Student: The target is the anti-sigma factor antagonist from Hydrogenophilales bacterium 28-61-23.

Target sequence: MQIKLEAAPNKAVLKLNGRFDFHSHRDFRTAYEDAMQETGVHEIVIDFQDVDYLDSSALGMLLLLREKSEAVGKTVSLTGLQGMVKQVLEIANFGKLFTVTG

Starting minibinder: NNNDDDDDIDDLFELIELQDEVLRNLGNKEARKKLIKELEKQLKEIEKYDDIDEDVIRMFKFGVEFFKNLQKQ

This is the structural model for those sequences.
């Protein structure tokens, strides 16, 4: 999986490309830890537009990100949900835990 | 020393396979109950390993707790 960090006013956008599975956990952690260090970033946005698959470890990765972000007073939102990814996250009811946009 | 790095990684992928099965059974409360019990058992064994990244252990712990809370609803 490739990850692009795109800066925006008050937020960092992690644009994911490919498969969000356990093999990606170190790269995902590095990316969001880098985003959390950016001055002026108060919201971390995970963009799933180009993600076509996730496994169950992806749920744990998102939950851990949420815990770490809350610890530093930052919020996490999910965007670009589609296909299998949208179905899994809706069934898991992640809309109660994360802001879901667009 | 009973730690074996090859077995530790294999155990993580086995845990993922069980979690994937829970996802496939989210609509079947009885089937996922048994799977979640086995998940807890395997996670407790994996927590004893000293060569697994703490964040990896925490991500699996949050995942298992998430599934347990679904059973209470």
């Amino acid at each position: 999986m490739q990850i692009k960090l795109e800066a925006a006013p008050n937020k960092a956008v992690l644009k994911l490309n490919g498969r969000f599975d356990f093999h990606s956990h170190r790269d995902f952690r590095t990316a969001y830890e880098d985003a959390m260090q950016e001055t002026g970033v108060h919201e971390i946005v995970i963009d799933f537009q180009d993600v076509d698959y996730l496994d169950s470890s992806a749920l744990g990765m998102l939950l851990l990100l949420r815990e770490k972000s809350e610890a530093v007073g930052k919020t996490v939102s999910l965007t670009g949900l589609q296909g299998m990814v949208k179905q899994v996250l809706e069934i898991a009811n992640f809309g109660k835990l994360f802001t879901v946009t667009g | 020393n009973n730690n074996d790095d090859d077995d530790d990684i294999d155990d993580l992928f086995e845990l993922i396979e069980l979690q994937d099965e829970v996802l496939r059974n989210l609509g079947n409360k009885e089937a996922r109950k048994k799977l979640i019990k086995e998940l807890e058992k395997q996670l407790k064994e994996i927590e004893k390993y000293d060569d697994i990244d703490e964040d990896v252990i925490r991500m699996f712990k949050f995942g298992v707790e998430f599934f347990k809370n679904l059973q209470k609803q």

Tutor: Every structure and effect on binding here comes from computation, not from experiment.

Student: Summarise what the binder swaps Q19R, D20V, M59I and F62N do to binding.

Tutor: Greatly reduced binding is predicted against the starting design, our reference. There, Q19 and D20 hydrogen-bond to target S56, while M59 and F62 lie against target L64 and its neighbours. The variant has no reliable pose, so the cause stays open.

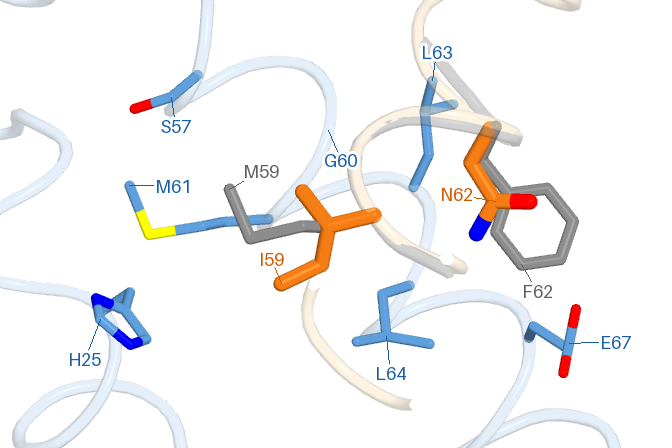
M59I and F62N laid onto the reference pose near target G60, L64 and E67, with old side chains gray, new ones orange and target residues blue. The close-ups each come from a single predicted structure, whose polar contacts are dashed; some don't hold up in repeat predictions, and the text doesn't count them.

Student: I'm thinking about D20K, L26W, F62M and F67Q. Worth it?

Tutor: Probably not; binding is predicted to fall sharply. No dependable pose emerges. Lysine may fail to replace D20's hydrogen bonds to target S56, and glutamine may suit the nonpolar target L59 less than F67 does.

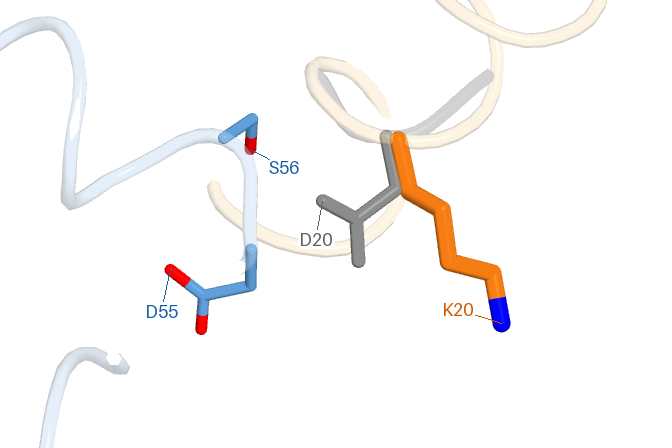
D20K laid onto the reference pose beside target D55 and S56.

Student: What is the expected effect of D20N, M59S and F66R?

Tutor: They are expected to diminish binding. N20 still hydrogen-bonds to target S56, but the short S59 loses methionine's reach to target F22, S57 and M61. R66 bonds to the backbone of target A92 and N93 while leaving target L63. Lost nonpolar packing may outweigh the new bonds.

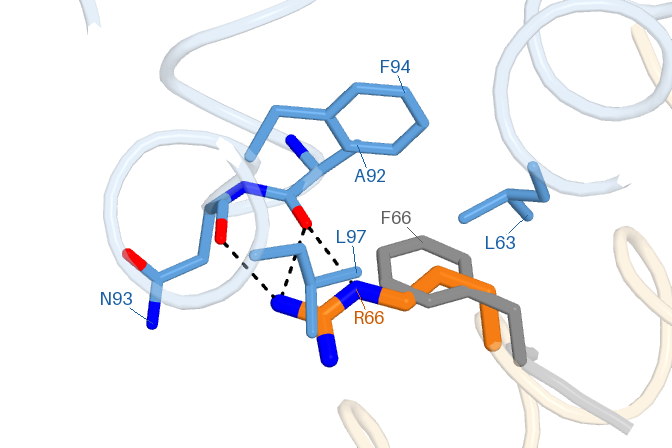
F66R among target L63, A92, N93 and F94.

Student: F13L, L26W and F67L: keep or toss?

Tutor: Either; predicted binding is about the same, so the reference stays. The leucines only graze target F22, H23 and L59, where the phenylalanines pack, and W26 keeps the contact with target I91. Those two phenyl rings seem dispensable, though binder L70 newly meets target A92 and may compensate.

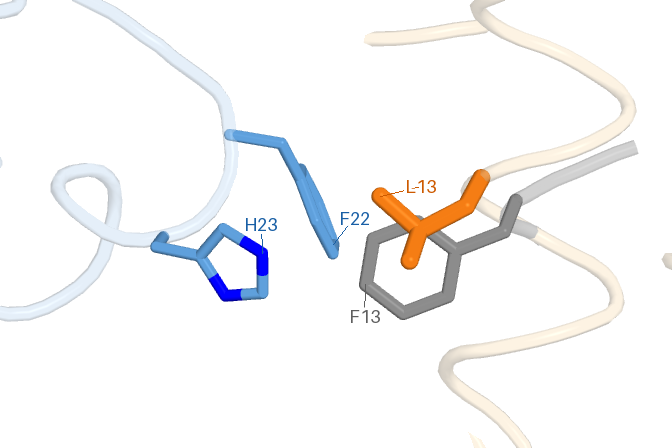
F13L beside target F22 and H23.

Student: Sum up the consequence of D20E, R58Q and G63M.

Tutor: Reduced binding is predicted. E20 keeps the charge but loses the hydrogen bonds to target S56, suggesting that length matters here. Q58 largely withdraws from target L64. M63 gains packing around target G60, but binder I16 comes away from target F22 and S57.

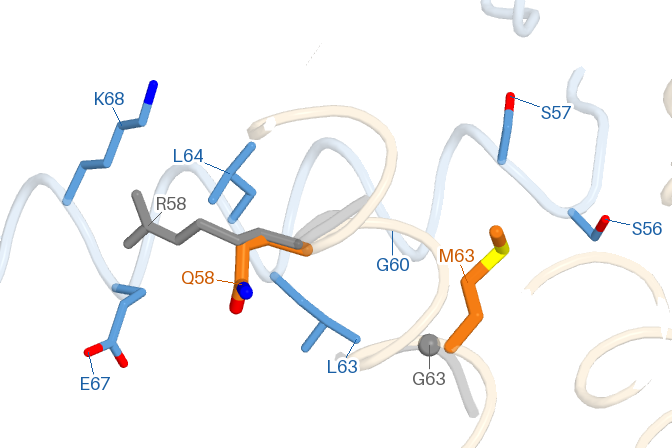
G63M and R58Q near target S56, S57, G60 and L64.

Student: Are I16L, M59A and F67L worth making?

Tutor: Probably not; a large drop in binding is predicted. The binder cannot be placed confidently. In the reference, I16 and M59 both touch target F22 and S57, so reshaping one while truncating the other may undermine that patch.

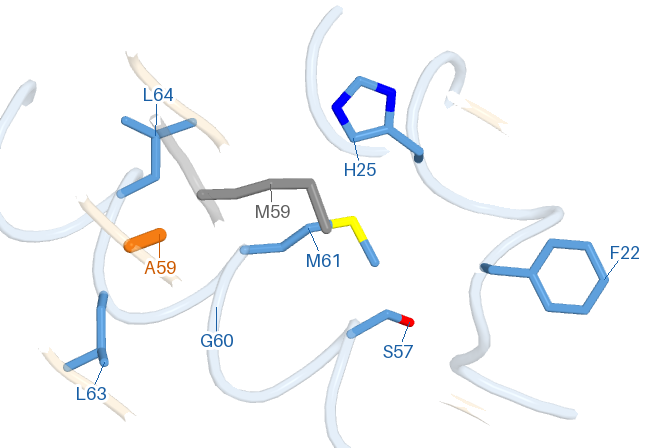
M59A with target F22, S57, G60, M61 and L64.

Student: Briefly, what should I expect from L12E, L23M and R58E?

Tutor: They are expected to diminish binding greatly. The original residues rest on target F22, L59 and L64 respectively. Acidic groups may suit those oily surfaces poorly, but there is no trustworthy pose to confirm it.

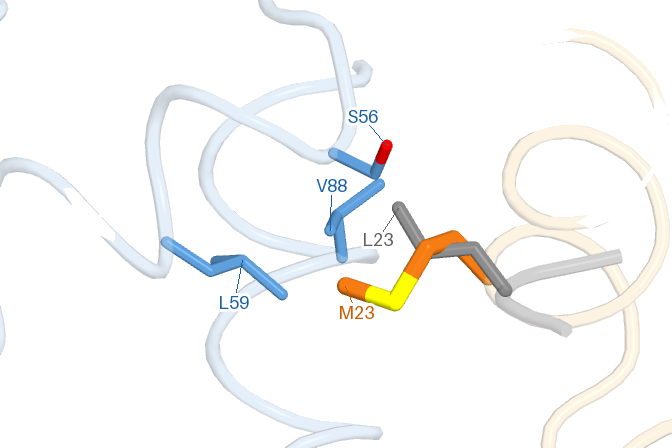
L23M laid onto the reference pose near target S56, L59 and V88.

Student: Keep or toss F13D, D20N, M59S and F66Y?

Tutor: Toss; modelled binding worsens. D13 gives up the packing on target F22 and H23, and S59 also leaves target F22. Y66 retains phenylalanine's contacts and adds hydrogen bonds to the target backbone, while N20 still bonds to target S56. Uncovering target F22 is a plausible cost.

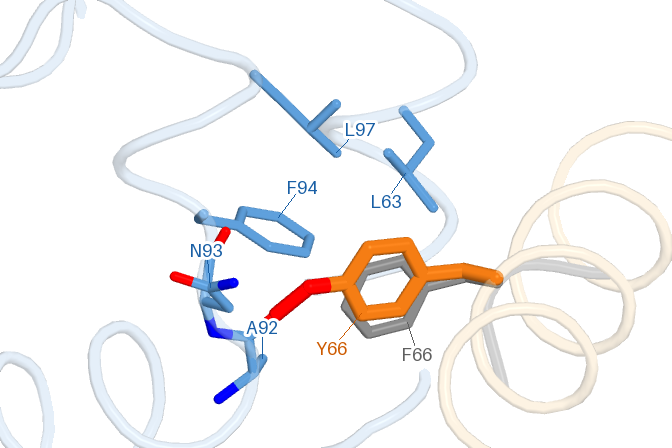
F66Y among target L63, A92, N93, F94 and L97.

Student: Summarise the design with I16T, L23I, D55S and F66L.

Tutor: Weaker binding is predicted. T16 leaves target F22, I23 only brushes the target, and L66 keeps just target F94 of its old partners while adding target L59. Binder D55 trades salt bridges with target R29 and K68 for serine's hydrogen bond to that arginine. Any of these could contribute.

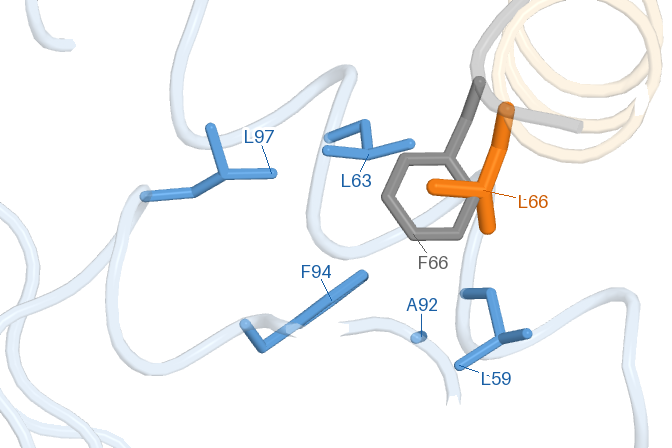
F66L near target L59, L63 and F94.

Student: Would Q19H, L26F and F60L pay off?

Tutor: Probably not; binding is predicted to fall steeply. H19 loses the hydrogen bond to target S56 and L60 loses target F22, although F26 still meets target I91. Binder L23 also slips off target S56 and L59, so the disturbance seems to spread.

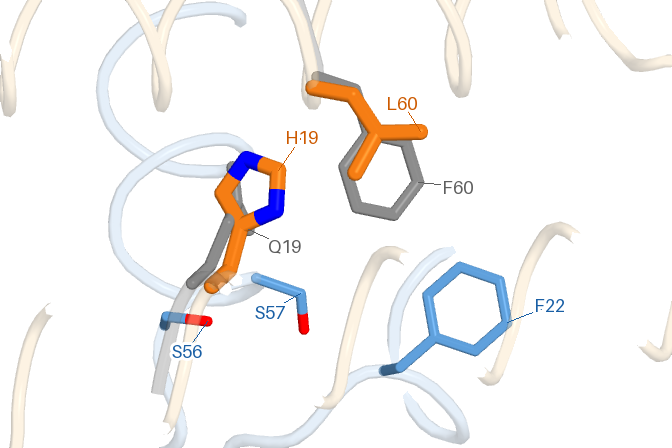
Q19H and F60L with target F22, S56 and S57.

Student: What effect is expected from L23T, D55Y, R58K and F66R?

Tutor: Much weaker binding is expected. The new contacts are uncertain, but tyrosine cannot make binder D55's salt bridges to target R29 and K68, and L23 and F66 both give way to polar residues at largely nonpolar sites.

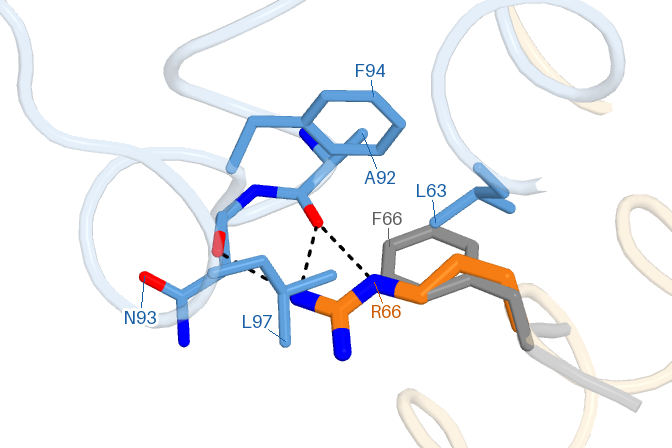
F66R with target L63, A92, F94 and L97.

Student: I16N, D20H, L23Y and V56N: keep or toss?

Tutor: Toss; computed binding is far worse. No convincing pose is found. Binder I16 and V56 normally lean on target F22, and asparagines are probably poor partners for that ring.

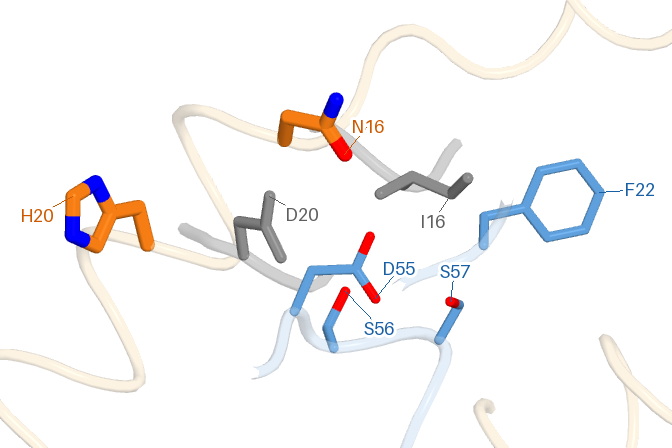
I16N and D20H laid onto the reference pose near target F22, D55 and S56.

Student: Give me the binding consequence of F13V, V56L and M59F.

Tutor: A large reduction is predicted. All three original residues touch target F22, and all three replacements remain hydrophobic. Shape therefore seems to matter too, though without a reliable pose I cannot point to a clash.

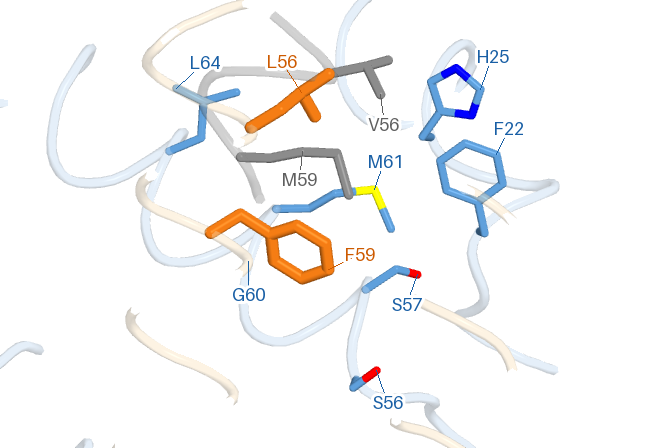
M59F and V56L near target F22, H25, G60 and M61.

Student: Is it worth trying F13W, L23Q and F66Q?

Tutor: Probably not; binding is predicted to fall. W13 keeps target H23 but loses target F22. Both glutamines hydrogen-bond to the target backbone, yet packing on target L59, L63 and L97 disappears at those positions. Again, polar bonds may not repay lost nonpolar contact.

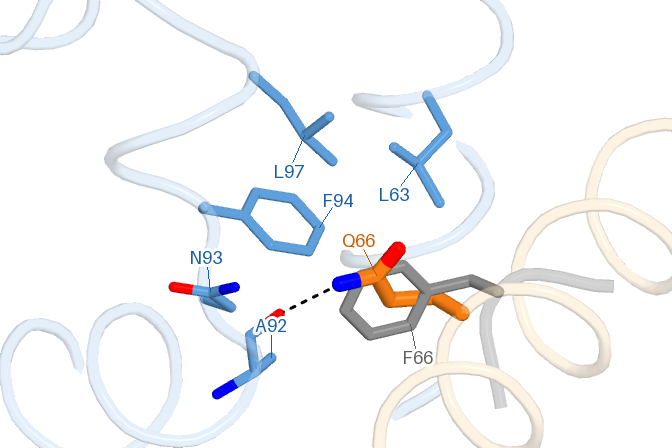
F66Q among target L63, A92, F94 and L97.

Student: In short, what is expected of N2F, I16V and F62L?

Tutor: They are expected to enhance binding greatly, and this design becomes the reference. V16 keeps isoleucine's contacts and adds target D55. L62 stays on target L63 and L64 but leaves target E67. Position 2 has no lasting contact before or after. Smaller side chains may fit more easily, but these modest changes don't explain so large a gain.

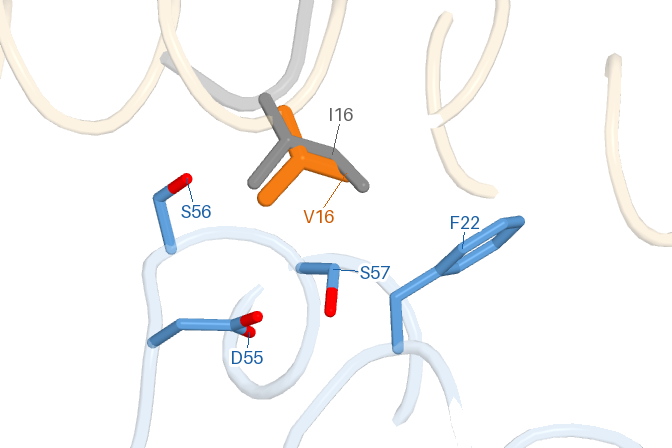
I16V with target F22, D55, S56 and S57.

Student: On that reference, keep or toss I57L, G63I and F67Y?

Tutor: Toss; predicted binding worsens. I63 gains packing on target L59, Y67 only skims the surface, and position 57 stays off the target. Meanwhile binder V16 loses target D55 and its backbone hydrogen bond to target S56, and binder M59 loses target S57. The added bulk may shift the binder.

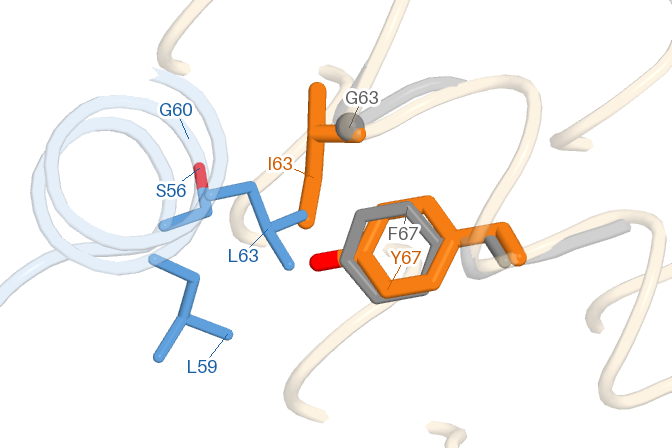
G63I and F67Y near target S56, L59, G60 and L63.

Student: Summarise the effect of Q19A, D20N, G63I and F67Y.

Tutor: Enhanced binding is predicted, making this the reference. Binder D20 sits near the like-charged target D55, whereas neutral N20 hydrogen-bonds to it. A19 keeps only a backbone bond to target S56, Y67 now bonds to that serine, and I63 settles against target G60.

G63I and F67Y also appear in the previous design, so context matters: perhaps trimming Q19 makes room for tyrosine while N20 relieves repulsion. D20N occurs in two poorer designs as well, so no swap earns the credit alone.

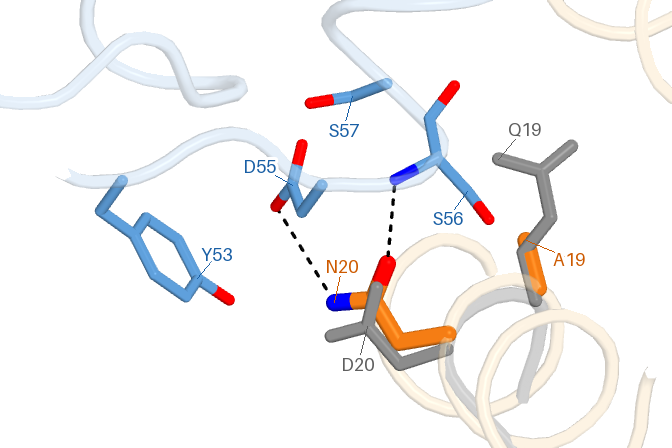
D20N and Q19A beside target Y53, D55, S56 and S57.

Student: I'm considering I36V, M59S and F66I. Worth it?

Tutor: Not for binding; little change is expected, and the reference stays. S59 retains only target G60, I66 only target L63, and position 36 remains off the interface. Binder V56 gains target H25, and binder I63 gains target L59 and L63, which may offset the losses.

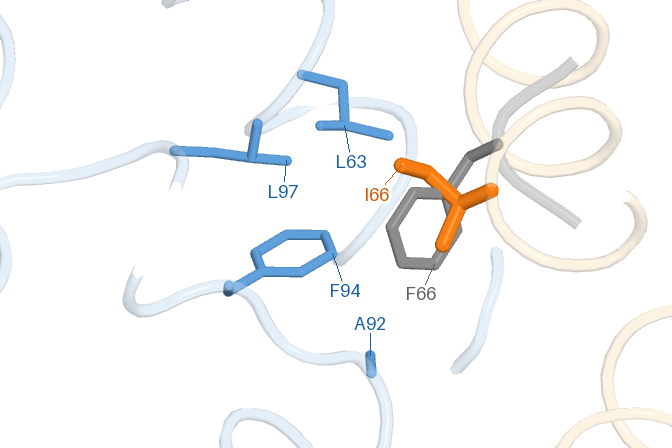
F66I with target L63, A92, F94 and L97.

Student: What is the expected effect of M59L, L62F and I63L?

Tutor: Essentially none on predicted binding, so they are not carried forward. Binder L59 exchanges target F22 for target S57 and L64, F62 reaches target E67, and binder L63 adds target S56 and L59. However, N20's hydrogen bond to target D55 and R58's salt bridge to target E67 vanish, perhaps cancelling the extra packing.

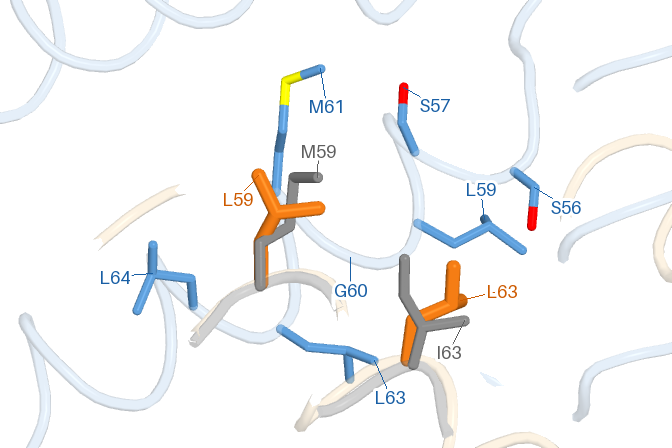
M59L and I63L near target S56, S57, G60, M61 and L64.

Student: Which design is best overall?

Tutor: The current reference, carrying N2F, I16V, Q19A, D20N, F62L, G63I and F67Y. It has a confidently modelled interface and is predicted to bind far better than the start.

Final sequence: NFNDDDDDIDDLFELVELANEVLRNLGNKEARKKLIKELEKQLKEIEKYDDIDEDVIRMFKLIVEFYKNLQKQ

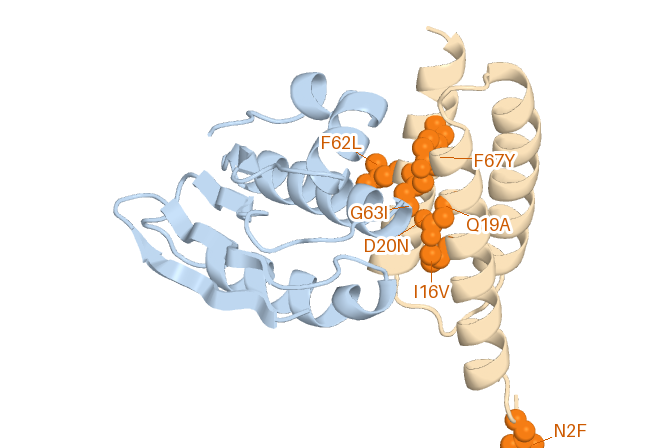
The whole final complex, with the target pale blue, the binder pale orange and side chains that differ from the start as orange spheres.

Student: What does this target want from a binder?

Tutor: The predictions favor a closely fitted nonpolar face on the binder's first and third helices. Binder L12, F13, V16, V56, M59 and F60 surround target F22. Binder L62 covers target L63 and L64, I63 meets target G60, and F66 lies in the patch around target F94. Binder L23 and L26 reach target V88 and I91.

For polar contacts, they favor neutral N20 beside target D55, combined with small A19 and with Y67 bonding to target S56. The best design also has acidic binder D53 and D55 facing target R29, the latter reaching target K68 too, and basic R58 facing target E67.

They disfavor designs that put polar residues against target F22, reshape several of its partners at once, lengthen position 20, or replace binder L23 or D55. Positions 59 and 66 can shrink in one design containing I63, so their needs seem to depend on their neighbours. Because the swaps come in groups, these preferences are best read as favored combinations.